# Substitutions in a minibinder against a helix-turn-helix protein

The target was a helix-turn-helix protein from Paenibacillaceae, possibly a single domain of it.

Target sequence: MKSWSEKKKELKSIDPKRMNELEAVAQLVNAIHQRRVELGWTQKELAVKVGLHQESIARIENGGSIPRLDTVFKLALALGMKLSLHGMEEAASASVG

Starting binder: SLLERLLEEYGRLSDKTLALVDYVPEKFKANFVYINASFVAKLGSVALEDVEEREKVVRIFIEAMKNLYERVKAKLAEIKAAQ

Structure prediction before any mutation:
Amino acid sequence: MKSWSEKKKELKSIDPKRMNELEAVAQLVNAIHQRRVELGWTQKELAVKVGLHQESIARIENGGSIPRLDTVFKLALALGMKLSLHGMEEAASASVG
Amino acid sequence: SLLERLLEEYGRLSDKTLALVDYVPEKFKANFVYINASFVAKLGSVALEDVEEREKVVRIFIEAMKNLYERVKAKLAEIKAAQ
Repeated sequence: MKSWSEKKKELKSIDPKRMNELEAVAQLVNAIHQRRVELGWTQKELAVKVGLHQESIARIENGGSIPRLDTVFKLALALGMKLSLHGMEEAASASVG
Repeated sequence: SLLERLLEEYGRLSDKTLALVDYVPEKFKANFVYINASFVAKLGSVALEDVEEREKVVRIFIEAMKNLYERVKAKLAEIKAAQ
């Protein structure tokens, strides 16, 4: 199997900055998924709390759908998470919590 | 091993999709990038020795990539028919 790093080099028509954005969204969604698992919540329970179908949560967590930003915030808030942006130096400090 | 075979299946689906995504609208390329990034992130969150959970994750992403591959093929057929 080719690694994702190798496959990225073969893409001809996607802006590298756009690729970085999508990778960042994927990491953020994975953090949301890990939080849900930590809390012992099912995808259905999370879906009910945010007013989405369970299938929507499944697709978001499993790579089938790129979530909108408002959806990401709704999920984070329901899971007791706070989303914030920091400069690189402050980001290192903020990751302690 | 079963995990190795599952990873090979994912790789085949990913390679088949990659060969086509430059010929369909950007949203399909974005989905391809996102599925791969999500796969790397989620698989990287599973302990290497937890083979059962890793196999479960790979099966989930095989399904996601298979779905994208079929949608990309359908879109290409649609584009070709409109020409």

All structures and binding outcomes described here were computed, and none was measured.

## Step 1. D22->E/F39->W

Binder loop residue D22 hydrogen-bonded to target S13, while F39 in helix 2 had no steady target contact. What followed from changing both was a large impairment of predicted binding. The variant could not be placed reliably, so contacts offered no explanation, although tryptophan may have been too bulky. The starting design remained the running best.

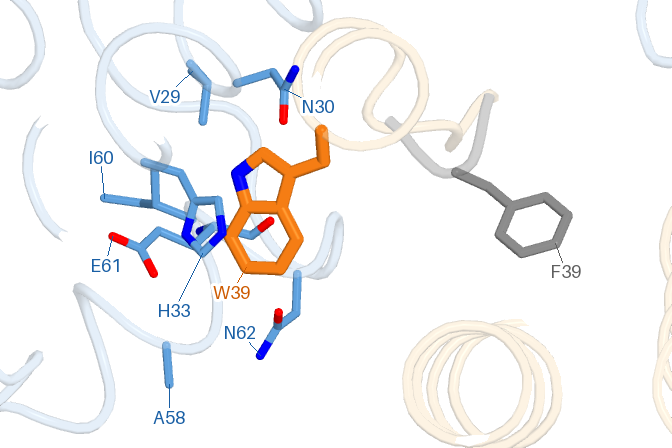
F39->W laid onto the earlier pose near target V29, H33 and I60, with the old side chain gray, the new one orange and target residues blue. Only one of the repeated predictions is pictured each time, with dashes for its possible hydrogen bonds; the text follows the consensus of the predictions, so the two can differ.

## Step 2. S38->E

Binder S38, in helix 2, only grazed target A26 and G63. When glutamate was introduced, predicted binding declined sharply, and the substitution was dropped. E38 brushed target A26, V29, N30, I60, E61 and G63 without engaging any firmly. It probably forced a charge into a confined space beside the target's acidic E61.

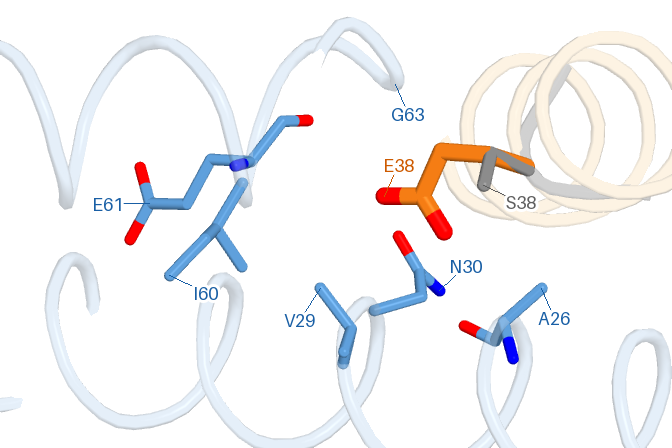
S38->E with target A26, V29, N30, I60, E61 and G63.

## Step 3. K42->A/S45->T

In binder helix 2, K42 lay against target H33 and hydrogen-bonded to N62, while S45 hydrogen-bonded to target N30. With both substitutions included, the binder was predicted to fall far short of the running best. No dependable pose emerged, and the pair was discarded. Alanine could plausibly replace neither the reach nor the charge of lysine, but its effect was not isolated.

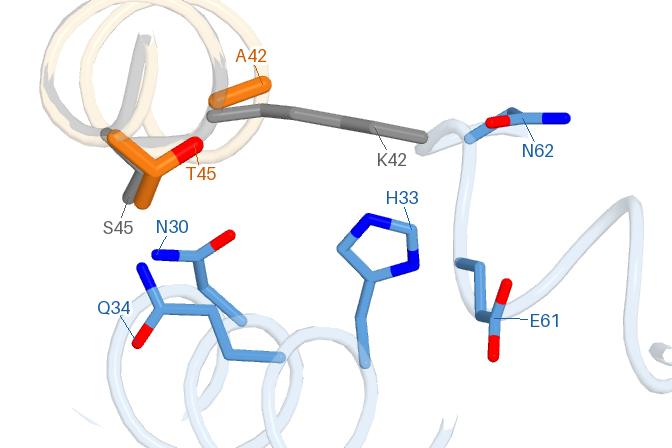
K42->A/S45->T laid onto the earlier pose near target N30, H33 and N62.

## Step 4. Y34->F/I35->L

Binder Y34, in helix 2, nestled among target V25, A26, G63, S65 and I66, and its neighbor I35 touched target G63. Predicted binding improved over the running best, and both substitutions were carried forward.

F34 kept the tyrosine's partners and added target V29 and P67. Binder L35 still met target G63, and binder A30 gained contact with target L22. The pair may have fitted this largely nonpolar patch more snugly, though neither could be credited alone.

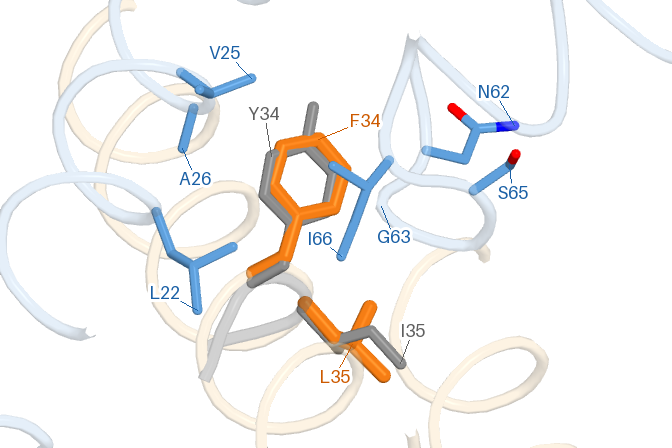
Y34->F/I35->L with target L22, V25, A26, G63 and I66.

## Step 5. K29->Q

Binder K29, early in helix 2, rested against target S13. In the glutamine mutant, predicted binding was enhanced, and Q29 joined the running best.

Q29 lay against target I14, while binder D22 gained packing and a backbone hydrogen bond with target K12. Binder A30 lost its contact with target L22. A shorter, neutral side chain may have let this target loop settle against the binder.

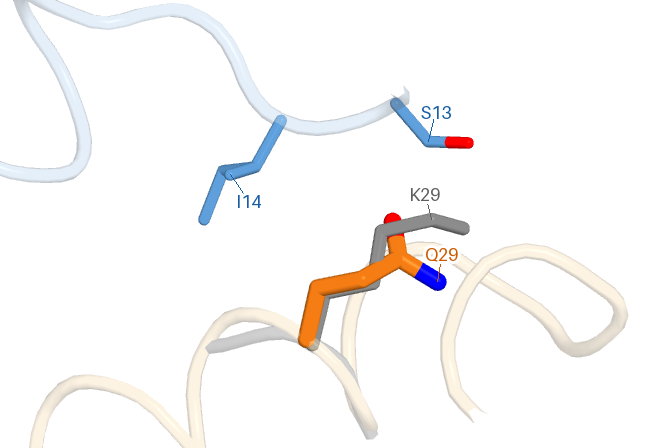
K29->Q with target S13 and I14.

## Step 6. R12->V/D15->G

In binder helix 1, R12 scarcely reached target M1, and D15 formed a salt bridge with target K7. Once both were replaced, predicted binding was neither tighter nor weaker, and the running best stood.

V12 packed against target M1, and binder Q29 hydrogen-bonded to the backbone of target I14. Target K7 lost both the salt bridge and a hydrogen bond from binder S14. Either those bonds mattered little or the gains offset them.

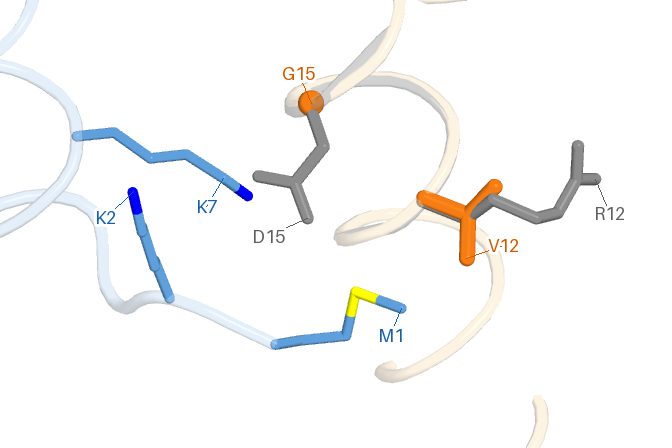
R12->V/D15->G with target M1, K2 and K7.

## Step 7. D15->E/L18->D

Binder D15 paired with target K7, and L18, a turn further along helix 1, touched target K7, E10 and L11. Changing both brought a severe impairment of predicted binding, so neither was kept.

E15 had no stable contact, and D18 took over the salt bridge but not the packing against target E10 and L11. Binder S14 also lost target K7, and binder D22 lost its bond to target K12. A relocated salt bridge seemingly could not make up for the lost leucine packing.

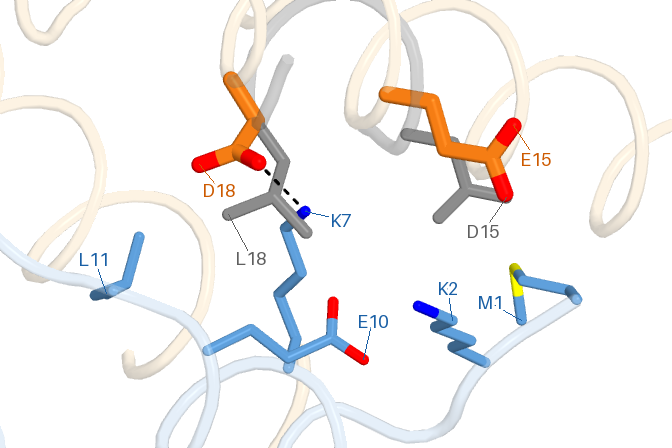
D15->E/L18->D with target K7, E10 and L11.

## Step 8. A37->W/S45->E

In binder helix 2, A37 sat against target E23, while S45 hydrogen-bonded to target N30 and touched Q34. When the substitutions were introduced, modelled binding declined steeply, and they were set aside.

W37 contacted target W4 and E23, hydrogen-bonding to the latter, while E45 kept only target Q34. The large ring may have wedged the helices apart despite its new contacts, though the glutamate could also have contributed.

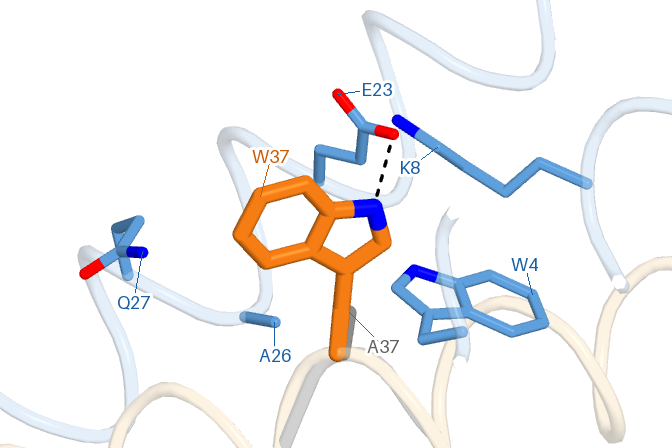
A37->W with target W4, E23, A26 and Q27.

## Step 9. V33->W

Binder V33, in helix 2, fitted against target W4, M19 and L22. As long as it carried tryptophan here, the binder was expected to underperform the running best by a wide margin, so valine stayed.

W33 additionally reached target K8, L11, I14 and E23 and hydrogen-bonded to the M19 backbone. However, binder S14, F32 and F34 lost packing against target K7, W4 and V29, respectively. The oversized ring probably made its contacts at the expense of the surrounding fit.

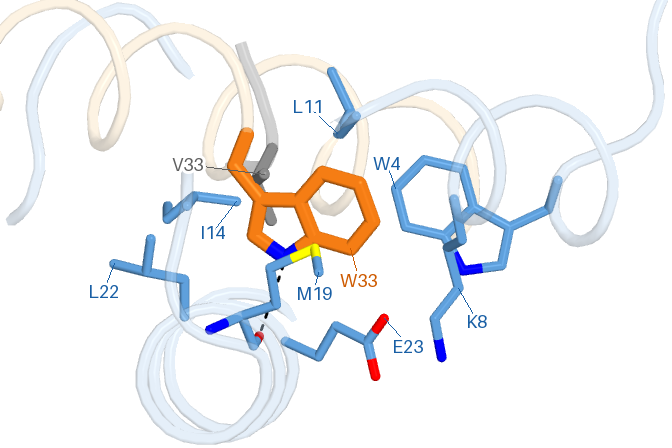
V33->W with target W4, L11, I14, M19 and L22.

## Step 10. S14->Q/K42->R

Binder S14, in helix 1, touched and hydrogen-bonded to target K7, while binder K42 met target H33 and N62. Computed binding improved over the running best, and both substitutions were retained.

Q14 preserved the serine's interactions. R42 still lay against target H33 but exchanged the N62 hydrogen bond for bonds to N30 and the E61 backbone. Binder D22 gained target L11, and binder L18 lost target K7. Arginine's broad guanidinium group may have bridged the site better than lysine, although Q14 could have shared the credit.

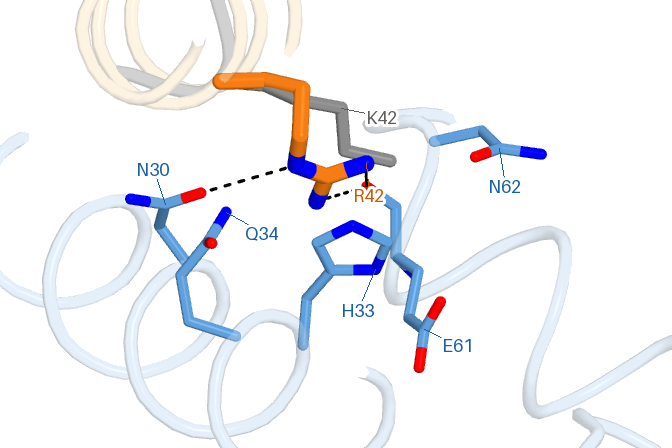
K42->R with target N30, H33, E61 and N62.

## Step 11. F32->I/V40->E

In binder helix 2, F32 touched target W4 and L11, and V40 also leaned on target W4. In the double mutant, predicted binding was preserved, and the running best was unchanged.

I32 made no lasting contact, whereas E40 still met target W4. Binder L18 shifted from target E10 to W4 and K7, binder A30 regained target L22, and binder D22 lost some loop contacts. Repacking around target W4 may have compensated for the missing ring.

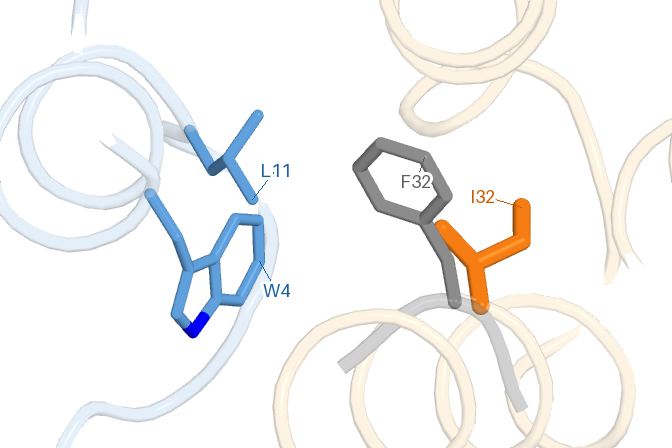
F32->I with target W4 and L11.

## Step 12. Q29->F/F34->Q

Binder Q29 hydrogen-bonded to target S13 and touched I14, while binder F34 occupied the patch around target V25 and I66. Once these side chains were swapped, the design became a far weaker binder in the prediction and was not kept. Its placement on the target was uncertain. Losing the aromatic ring from a nonpolar patch was a plausible cause, but F29 may also have disturbed the target loop.

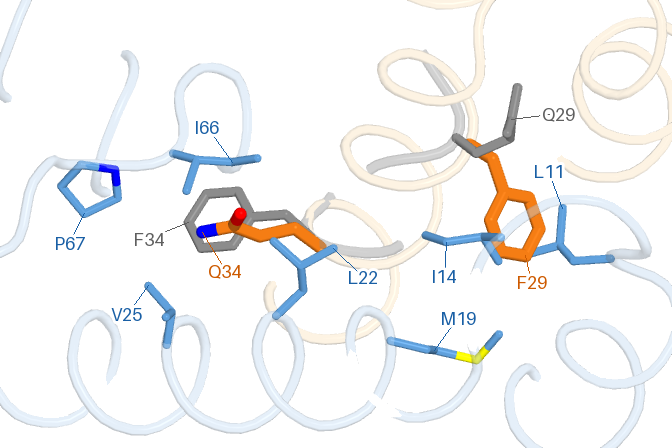
Q29->F/F34->Q laid onto the earlier pose near target I14, L22, V25 and I66.

## Step 13. F34->Y/I60->T

Binder F34 lay between the target helix bearing V25 and the loop bearing I66, and binder I60, in helix 3, touched target N62. Changing both had no net effect on predicted binding, and neither was adopted.

Y34 lost target V29 but hydrogen-bonded to the backbone of target I60, while binder T60 still met target N62. Either ring therefore seemed acceptable, which cautioned against attributing the gain in step 4 solely to removal of the hydroxyl.

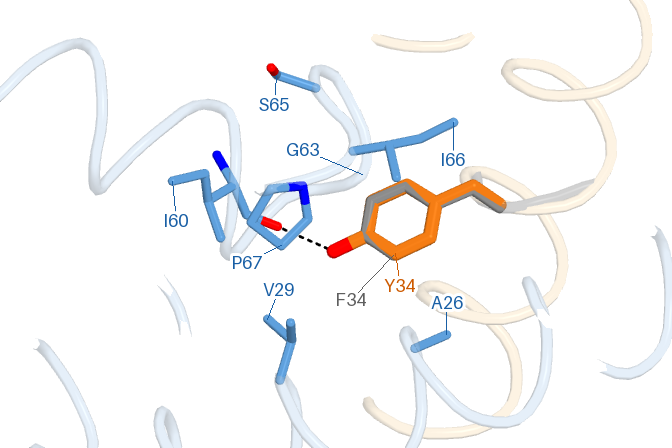
F34->Y with target A26, V29, I60, I66 and P67.

## Step 14. S45->G

Binder S45 hydrogen-bonded to target N30 and rested on Q34. When glycine was introduced, predicted binding held steady, and the running best kept its serine.

G45 merely skimmed target Q34, while binder R42 gained a hydrogen bond to target H33 and binder A30 met target L22. The serine's bond appeared dispensable here, suggesting that its loss alone did not explain steps 3 and 8.

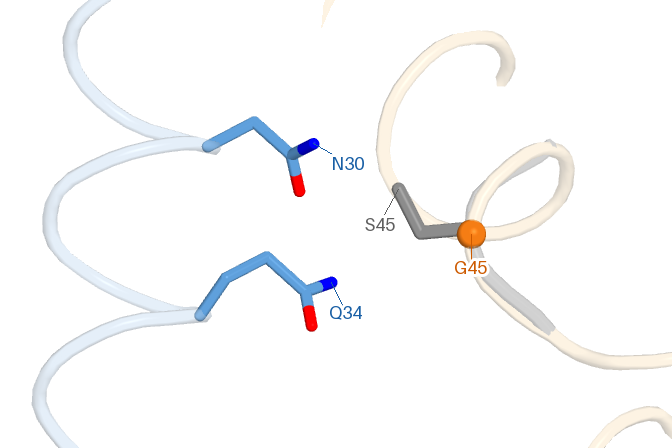
S45->G with target N30 and Q34.

## Step 15. D15->P/R42->D

Binder D15 formed the salt bridge to target K7, and binder R42 engaged target N30, H33 and E61. With these substitutions included, the binder was predicted to trail the running best badly, and both were discarded.

Each new residue made only glancing contact, and binder D22 lost target L11 and K12. Proline may have distorted helix 1, while aspartate was probably too short to replace arginine and unsuited to the neighborhood of target E61.

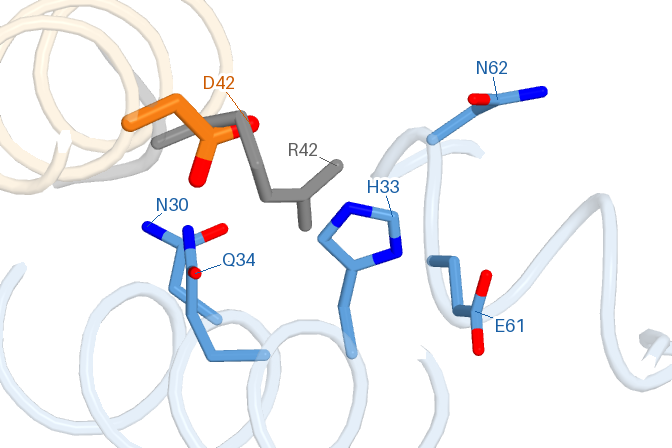
R42->D with target N30, H33, Q34 and E61.

## Step 16. D22->Y/A30->I

Binder D22 held the target loop from L11 to S13 through packing and hydrogen bonds. Binder A30, in helix 2, lightly touched target I14, R18, L22 and I66. Once both were replaced, the design became a much weaker predicted binder and was dropped. No reliable pose was available to explain why, though lost loop bonds and crowding at position 30 were both possible.

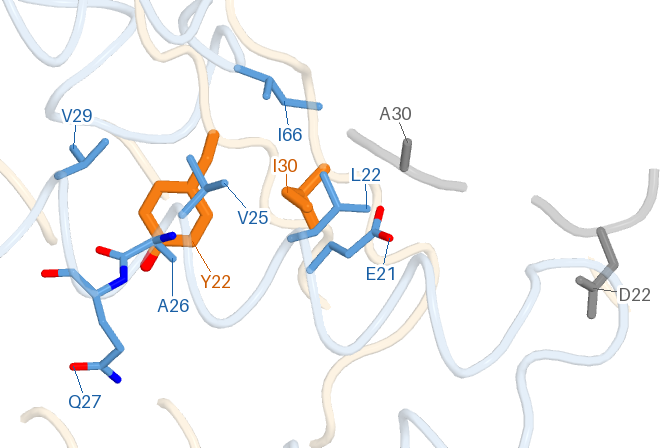
D22->Y/A30->I laid onto the earlier pose near target L22, V25 and I66.

## What the target wants from a binder

The overall best was the design from step 10, carrying S14->Q/K29->Q/Y34->F/I35->L/K42->R. It was predicted to bind far better than the start, and its interface was modelled with confidence.

Final binder: SLLERLLEEYGRLQDKTLALVDYVPEKFQANFVFLNASFVARLGSVALEDVEEREKVVRIFIEAMKNLYERVKAKLAEIKAAQ

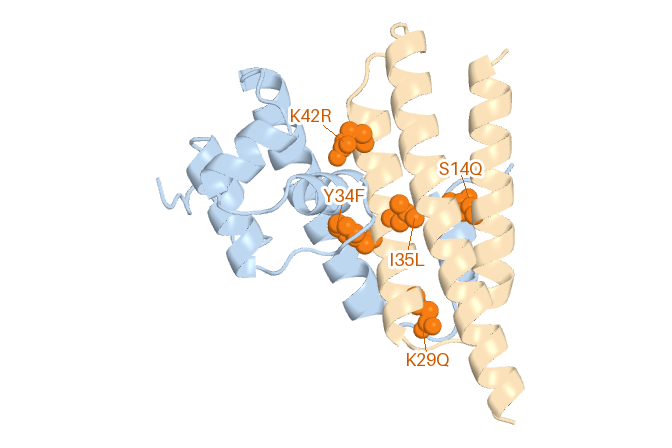
The final complex, with the target pale blue, the binder pale orange and side chains that differ from the start as orange spheres.

The predictions favored an interface carried by binder helix 2. Its center had an aromatic ring at position 34, with leucine beside it, against the target's nonpolar helix and loop patch. Compact residues at binder positions 33 and 38, and probably 30 and 37, appeared to permit a close approach.

Around this center, the predictions favored glutamine at binder position 29 and probably aspartate at 22 for the target's L11 to I14 loop. Paired substitutions also pointed to a nonpolar residue at 18 and a long, positive hydrogen-bond donor at 42, best as arginine together with glutamine at 14. Binder positions 12, 15, 32, 40, 45 and 60 each tolerated a replacement, mostly in pairs.

The clearest things to avoid were tryptophan at binder position 33 and glutamate at 38. Bulk at 30 or 37, acidic residues at 18 or 42, proline in helix 1 and loss of the ring at 34 were also suspect, though none was tested alone. Overall, the predictions favored side chains that fitted the available space over those that simply touched more of the target.